Interviewer: The target is a thiamine phosphate synthase/TenI domain-containing protein from Candidatus Pelagibacteraceae: MTFKKIYFFISRTNEINLDYVKKTGAILILRNLKETNIKKLKRFARNCKRNKITFFVANNLKLLFLLKTNNLYISAWNKQYYKHIQNFNNNIKIIGSAHNANEIREKIRQGCSQIFISRIFKTNYKFKKSFLGSIKFNLLTKNFKSRYVALGGINYRNFNQIKNLNIIGCALSLDKKKAGNYLPAFFKKTY

The starting minibinder is: MMSLSEILKKAKKEGTLDDFIAQLLDIYEVMKELKDSKFPYITREEIVEFLKDNPDLQKKFNKQ

Structure prediction before any mutation:
């Protein structure tokens, strides 16, 4: 199985190198944004569109509409039913994350066409220890027909473990230290 | 594409009425901010007419 898509979760728009994002073909997910000035956010959205960069807006329909995108992301904690908006505009695409079977069912009910399964590998954030591993990931994705993205703790050492999973891509959080200037070398080998 | 009345019936049947109203309110507020009477596949006038036909919903919508 070949990775076709890379997703970056970003919370800062003023430090993102869009030329590098464009070159890699990565998809952006704007979640927990630090910037609240709508003029700056609209400028960022226009720059993404001019560079043919796809972006999703998380959990905020007003912002989605103001930035003139059809791409909505819903977090695992967000249980709001969003399929009504697709009845107004069938170009609306909804994606979201899930940690277990119940949350997968909920994201399908909410209209998600792609589901980010988190957390596939161990992360060091605040001593969080729970993760799925490839075996539990396979069991979850086998029981529900959907398009899956692997999320959580992906790095050079474990990247080869996800190549054989039922996924369309993988997702990374991109912060100030990795502000899109430097894609990790292990992703360059897979493209 | 479903009409607003068809969506209302479905939302009541499925127990998603509050989410439907919240989404409709979000659309209407964006129309006001952009001074745009048109939103993809629905207009401000269509929302107003729909609320006239559903007075119980109008109170929720007007409290924004």
């Amino acid at each position: 199985m070949t990775f076709k898509k890379i997703y970056f979760f970003i919370s800062r728009t003023n430090e993102i190198n869009l030329d590098y994002v464009k070159k890699t073909g990565a998809i952006l997910i704007l979640r927990n944004l630090k910037e609240t000035n709508i003029k700056k956010l609209k400028r960022f959205a226009r720059n993404c569109k001019r560079n043919k960069i796809t972006f999703f807006v998380a959990n905020n329909l007003k912002l989605l509409f103001l930035l003139k995108t059809n791409n909505l992301y819903i977090s695992a904690w967000n249980k709001q039913y969003y399929k009504h908006i697709q009845n107004f505009n069938n170009n609306i695409k909804i994606i979201g994350s899930a940690h277990n079977a119940n949350e997968i069912r909920e994201k399908i009910r909410q209209g998600c066409s792609q589901i980010f399964i988190s957390r596939i590998f161990k992360t060091n954030y605040k001593f969080k220890k729970s993760f799925l591993g490839s075996i539990k990931f396979n069991l979850l994705t086998k029981n529900f027909k959907s398009r899956y993205v692997a999320l959580g703790g992906i790095n050079y050492r474990n990247f080869n473990q996800i190549k054989n999973l039922n996924i369309i891509g993988c997702a990374l959080s991109l912060d100030k230290k990795k502000a899109g200037n430097y894609l990790p070398a292990f992703f360059k080998k897979t493209y | 594409m479903m009409s607003l009345s068809e969506i209302l019936k479905k939302a009541k049947k499925e127990g998603t009425l509050d989410d439907f109203i919240a989404q409709l309110l979000d659309i209407y507020e964006v129309m006001k901010e952009l001074k745009d009477s048109k939103f993809p596949y629905i207009t401000r006038e269509e929302i107003v007419e729909f609320l006239k036909d559903n007075p119980d919903l109008q109170k929720k919508f007007n409290k924004q």

Where do they meet?

Designer: The binder's second helix lies across target L61, K62, F65 and L66 and reaches the stretch from Q80 to N89. Its first helix and loops gather around target H84, N87 and F88. All structures and binding effects here are model predictions, with no experiment behind them.

Interviewer: What does K10E/E14Q do in the binder's first helix?

Designer: Computed binding goes up, making this mutant the reference. E14 only grazes target Y81, whereas Q14 hydrogen-bonds to it. That may help, though K10E, with no lasting contact before or after, also changes the charge.

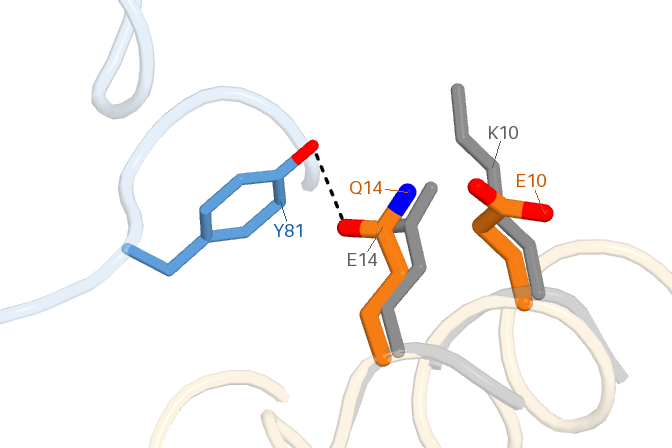
K10E/E14Q near target Y81, with old side chains gray, new ones orange and target residues blue. The close-ups each come from a single predicted structure, whose polar contacts are dashed; the text goes by what most predictions agree on, which may be fewer bonds.

Interviewer: And Q23N/Y41G?

Designer: It ranks higher and is carried forward. In the second helix, the shorter N23 keeps its hydrogen bond to target Y81's backbone, adds one to Q80, and trades packing against Y82 for I85. G41 gives up most of the tyrosine's contact with target F88 and N89, so that ring seems dispensable.

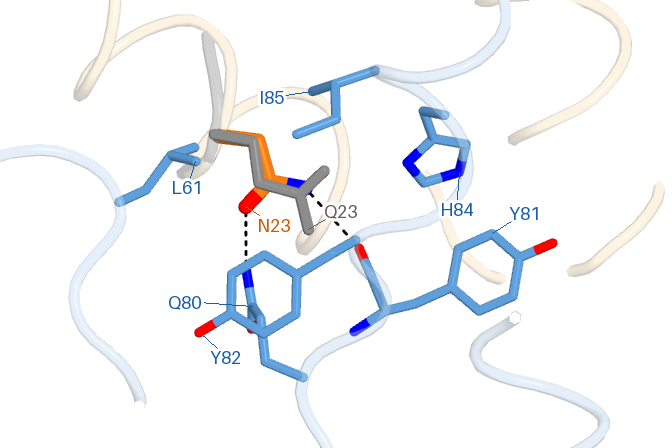
Q23N among target L61, Q80, Y81, Y82 and I85.

Interviewer: What about F20W/K38G/F39L/P40K?

Designer: This is predicted to bind far worse. It enlarges F20, which rests against target H84, and rebuilds the loop where F39 meets F65, F88 and N89. No reliable pose emerges, so the cause is unclear.

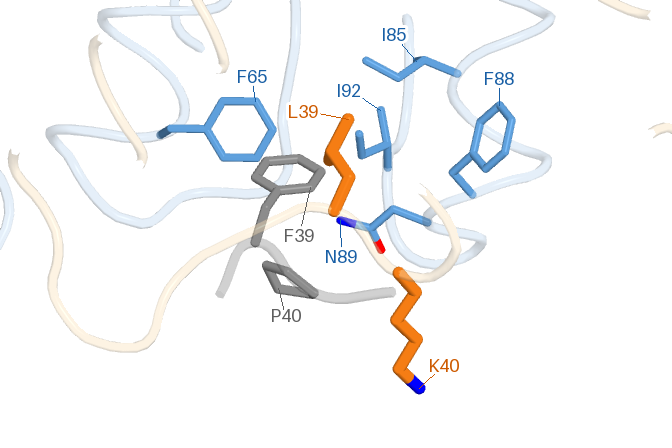
F39L/P40K near target F65, F88 and N89.

Interviewer: How does N23T/D26N/K38A/F39Y fare?

Designer: Computed binding drops sharply. T23 lacks the hydrogen bonds to target Q80 and Y81, N26 loses K62, and Y39 retains only F65. Removing an acid beside a lysine could contribute, but the losses come together.

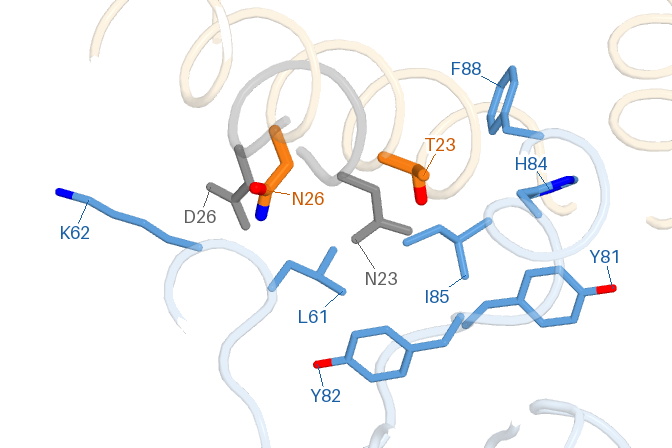
N23T/D26N near target L61, K62, Y81 and I85.

Interviewer: And D19E/E29S/V30M/I42M?

Designer: It ranks far lower, with no dependable pose. In the reference, D19 hydrogen-bonds to target Q80 and Y81, E29 forms a salt bridge with K62, V30 nestles against K62, F65 and L66, and I42 meets F88. Serine cannot supply that bridge, and the longer replacements may fit poorly.

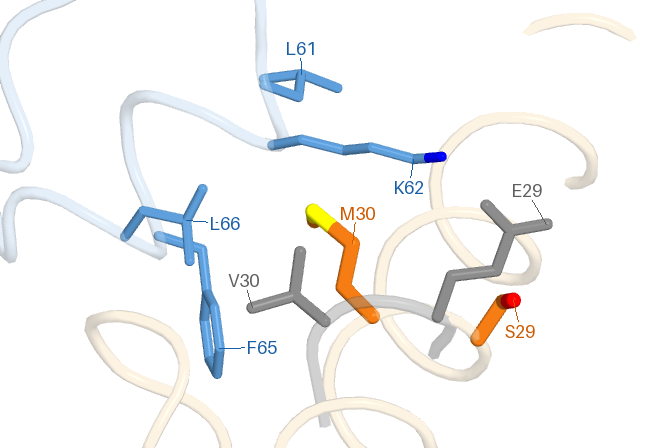
V30M/E29S beside target L61, K62, F65 and L66.

Interviewer: What happens with F39P alone?

Designer: The ranking is essentially unchanged, and the reference stays. Proline gives up the loop's contacts from this position to target F65, F88 and N89, suggesting that the ring contributes less than its packing implies.

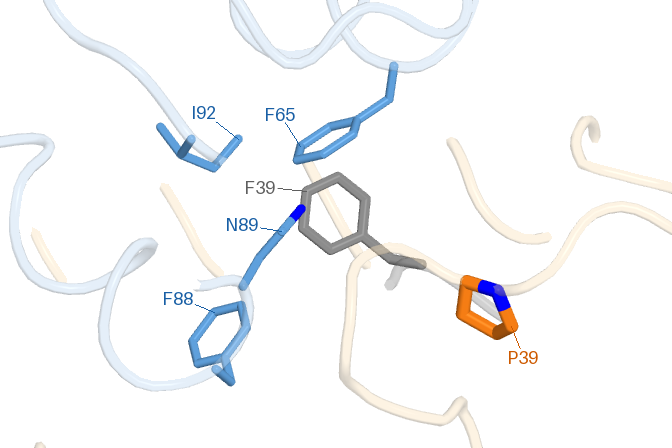
F39P near target F65, F88 and N89.

Interviewer: And M2K, at the binder's N-terminus?

Designer: It is expected to enhance affinity and becomes the reference. Lysine still lies against target N87, although the backbone hydrogen bond between the two positions disappears. The contacts don't explain the gain.

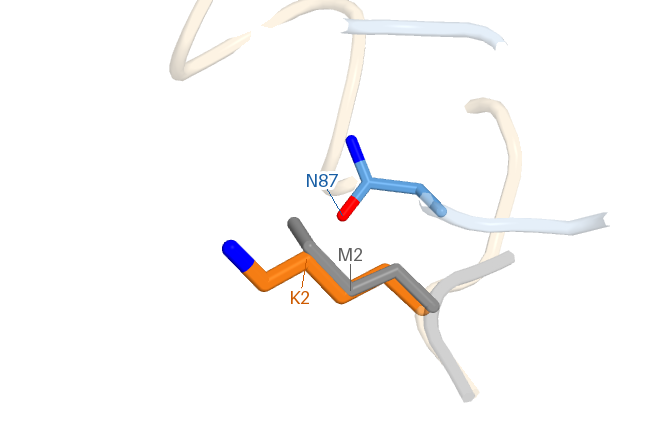
M2K beside target N87.

Interviewer: What about D36E/F39P in the loop?

Designer: That underperforms in silico. Neither acid at 36 holds a target contact, and P39 just brushes F65. Since F39P was neutral earlier, D36E or the combination may be responsible, perhaps through loop shape.

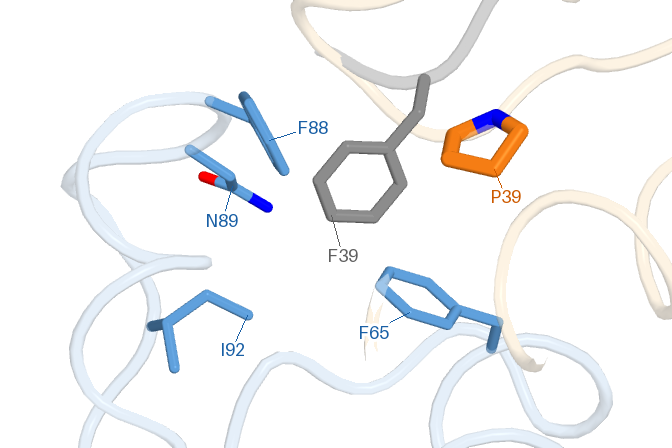
F39P with target F65, F88 and N89.

Interviewer: How about D19Q/E29Q/L34F/F39N?

Designer: Computed binding falls steeply, and the pose is uncertain. The replacements neutralize the acids facing target Y81 and K62, enlarge the residue against L66, and put a polar group by F65. Any could contribute.

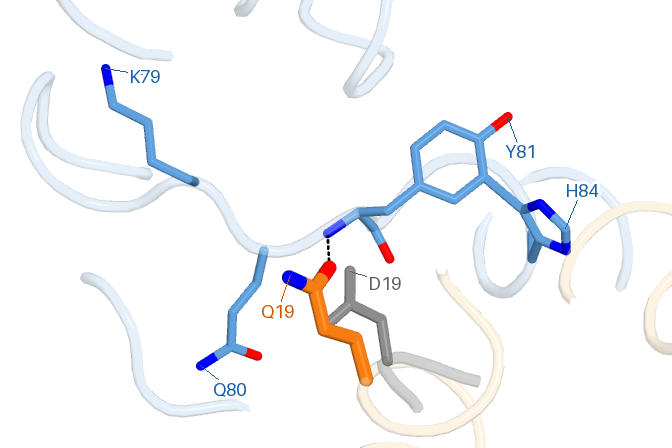
D19Q near target Q80, Y81 and H84.

Interviewer: And K2D?

Designer: It is expected to reduce affinity. Aspartate hardly reaches target N87, which lysine lies against. Methionine reaches it too, so length may matter, alongside charge.

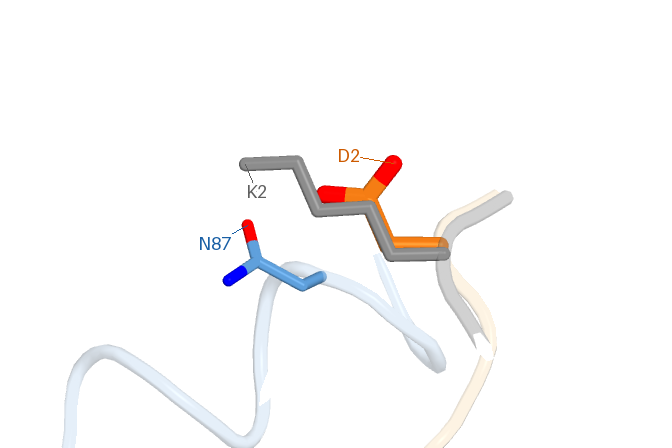
K2D beside target N87.

Interviewer: What does F20K/N23T/D26E/E29D do to the second helix?

Designer: It ranks much lower, without a trustworthy pose. It removes the ring against target H84 and the amide bonding to Q80 and Y81, and resizes both acids beside K62. Keeping their charges isn't enough to rescue this combination.

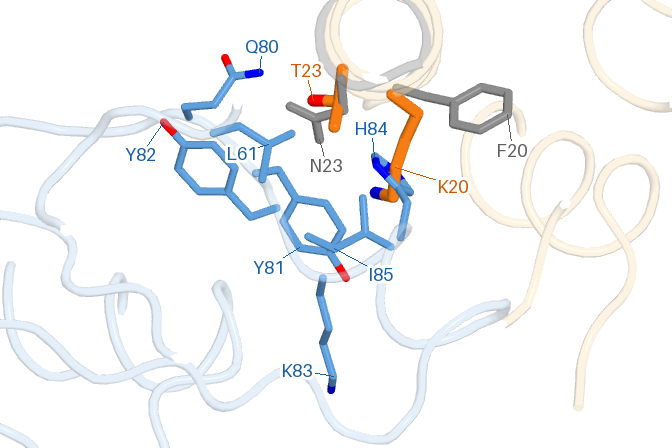
N23T/F20K, overlaid on the reference pose, near target L61, Q80, Y81 and H84.

Interviewer: And L4I/N23I?

Designer: The mutant is predicted to bind much worse. I4 largely withdraws from target F88. I23 packs against L61, Y82 and I85, but its side chain cannot form asparagine's hydrogen bonds. Binder D19 also loses its bond to Q80, and F39 its contact with F88.

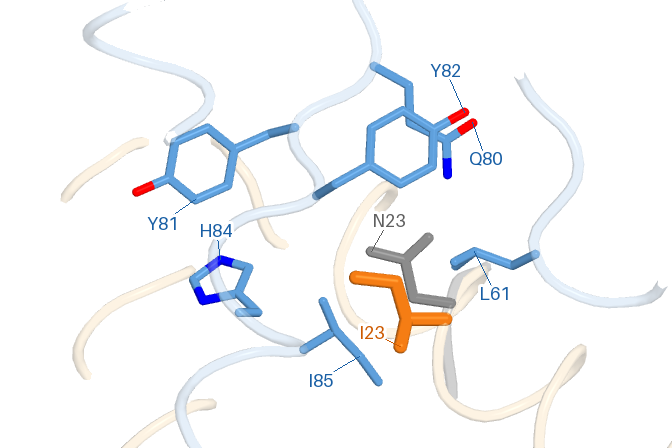
N23I among target L61, Q80, Y81, Y82 and I85.

Interviewer: How does F20W/I42L do?

Designer: It underperforms badly in silico. W20 keeps target H84 and adds F88, while L42 still touches F88, so contacts alone don't account for it. Both mutants carrying F20W rank far lower, hinting at excess bulk, though neither isolates it.

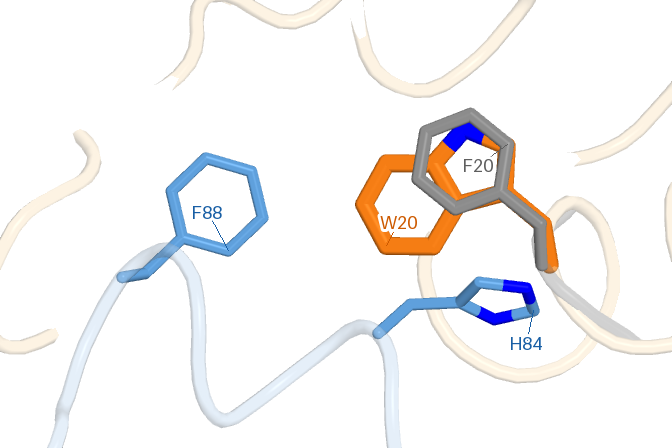
F20W beside target H84 and F88.

Interviewer: What about I7T/A22K/N23I/M31Q?

Designer: This outperforms the reference in silico and replaces it. In the first helix, T7 keeps isoleucine's packing against target H84 and F88, and its hydroxyl allows a hydrogen bond to N87. Binder K2 and E10 now bond to N87 too. I23 exchanges its hydrogen bonds for packing against L61, Y82, H84 and I85. Position 22 still only skims Q80, and 31 stays off the target. The bonds around N87 may offset those lost, which could explain why N23I fares differently here.

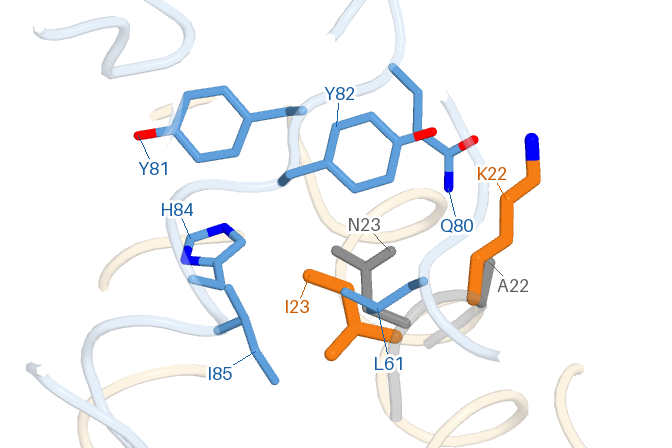
N23I/A22K near target L61, Q80, Y82, H84 and I85.

Interviewer: And D36E/F50Y?

Designer: Computed binding goes down a long way. Neither the loop position nor residue 50 in the third helix steadily touches the target, yet Q14 loses its bond to target Y81 and I23 its contact with H84. An indirect change in binder shape is plausible.

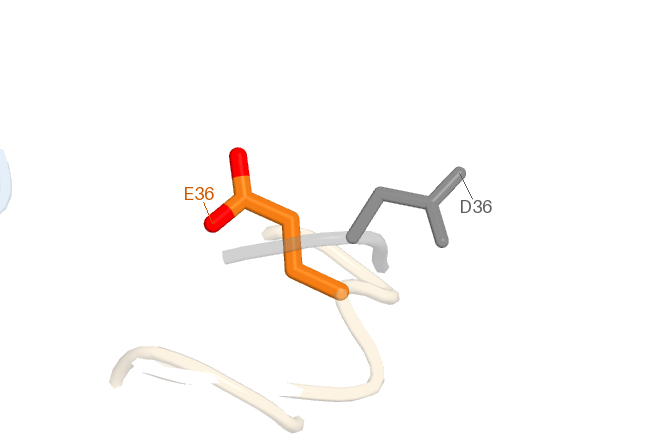
D36E, with no target residue close enough to draw.

Interviewer: What does L4I do by itself?

Designer: It ranks about level, so L4 stays. Isoleucine packs against target F88 as leucine does, though I23 loses H84. The earlier drop with L4I/N23I therefore seems to depend on the surrounding sequence.

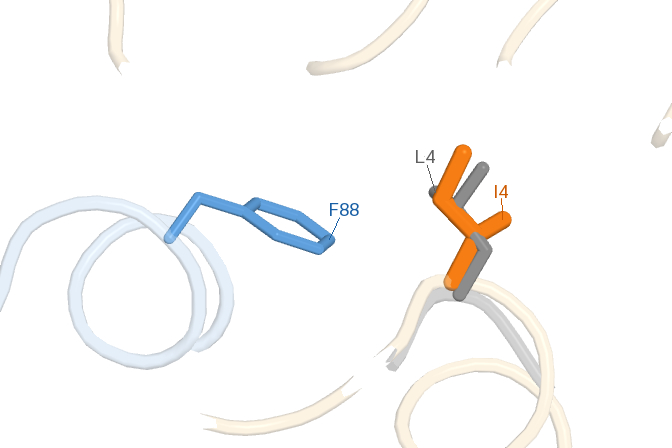
L4I beside target F88.

Interviewer: And K22L/I27M/V30A/E33L, along the second helix?

Designer: Computed binding hardly moves, and the reference stands. M27 adds target F88 to F65 and I85, A30 keeps F65 while trading K62 for L66, L33 still meets L66, and L22 remains marginal at Q80. This patch appears to accept different nonpolar shapes.

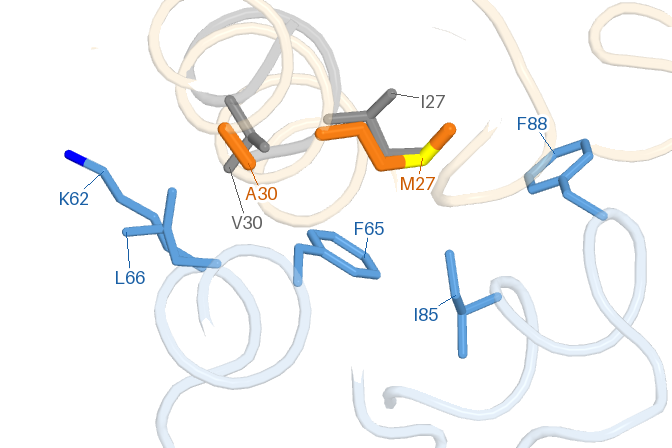
I27M/V30A near target K62, F65, L66, I85 and F88.

Interviewer: Which design comes out best overall?

Designer: The one reached with I7T/A22K/N23I/M31Q, which also carries M2K, K10E, E14Q and Y41G. It is predicted to bind far better than the start, with a confidently modelled interface: MKSLSETLKEAKKQGTLDDFIKILLDIYEVQKELKDSKFPGITREEIVEFLKDNPDLQKKFNKQ

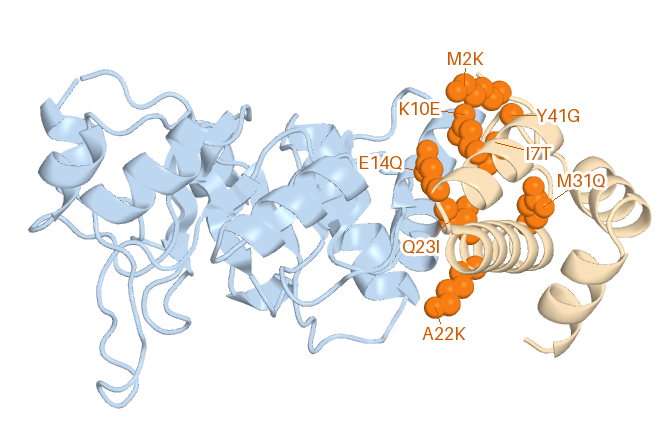
The final complex, with the target pale blue, the binder pale orange and side chains differing from the start as orange spheres.

Interviewer: What does this target want from a binder?

Designer: The predictions favor a nonpolar center with polar partners around it. Binder I23, I27 and V30 cover target L61, F65 and I85, L34 meets L66, and L4, F20 and I42 surround F88. Position 23 also accommodates a hydrogen-bonding amide, and isoleucine succeeds there only with accompanying replacements.

Around that center, they favor acids at binder 26 and 29 beside target K62, Q14 and D19 bonding to Y81, T16 to H84, and T7 and E10 to N87. Most of these roles are inferred from contacts or combined replacements. Single replacements show more directly that lysine at 2 is preferred over methionine or aspartate, and that the ring at 39 is optional.

They argue against aspartate at 2 and, less certainly, against replacing F20, putting threonine at 23, or disturbing D19, D26 and E29. Even positions off the interface deserve care, since both mutants containing D36E rank lower.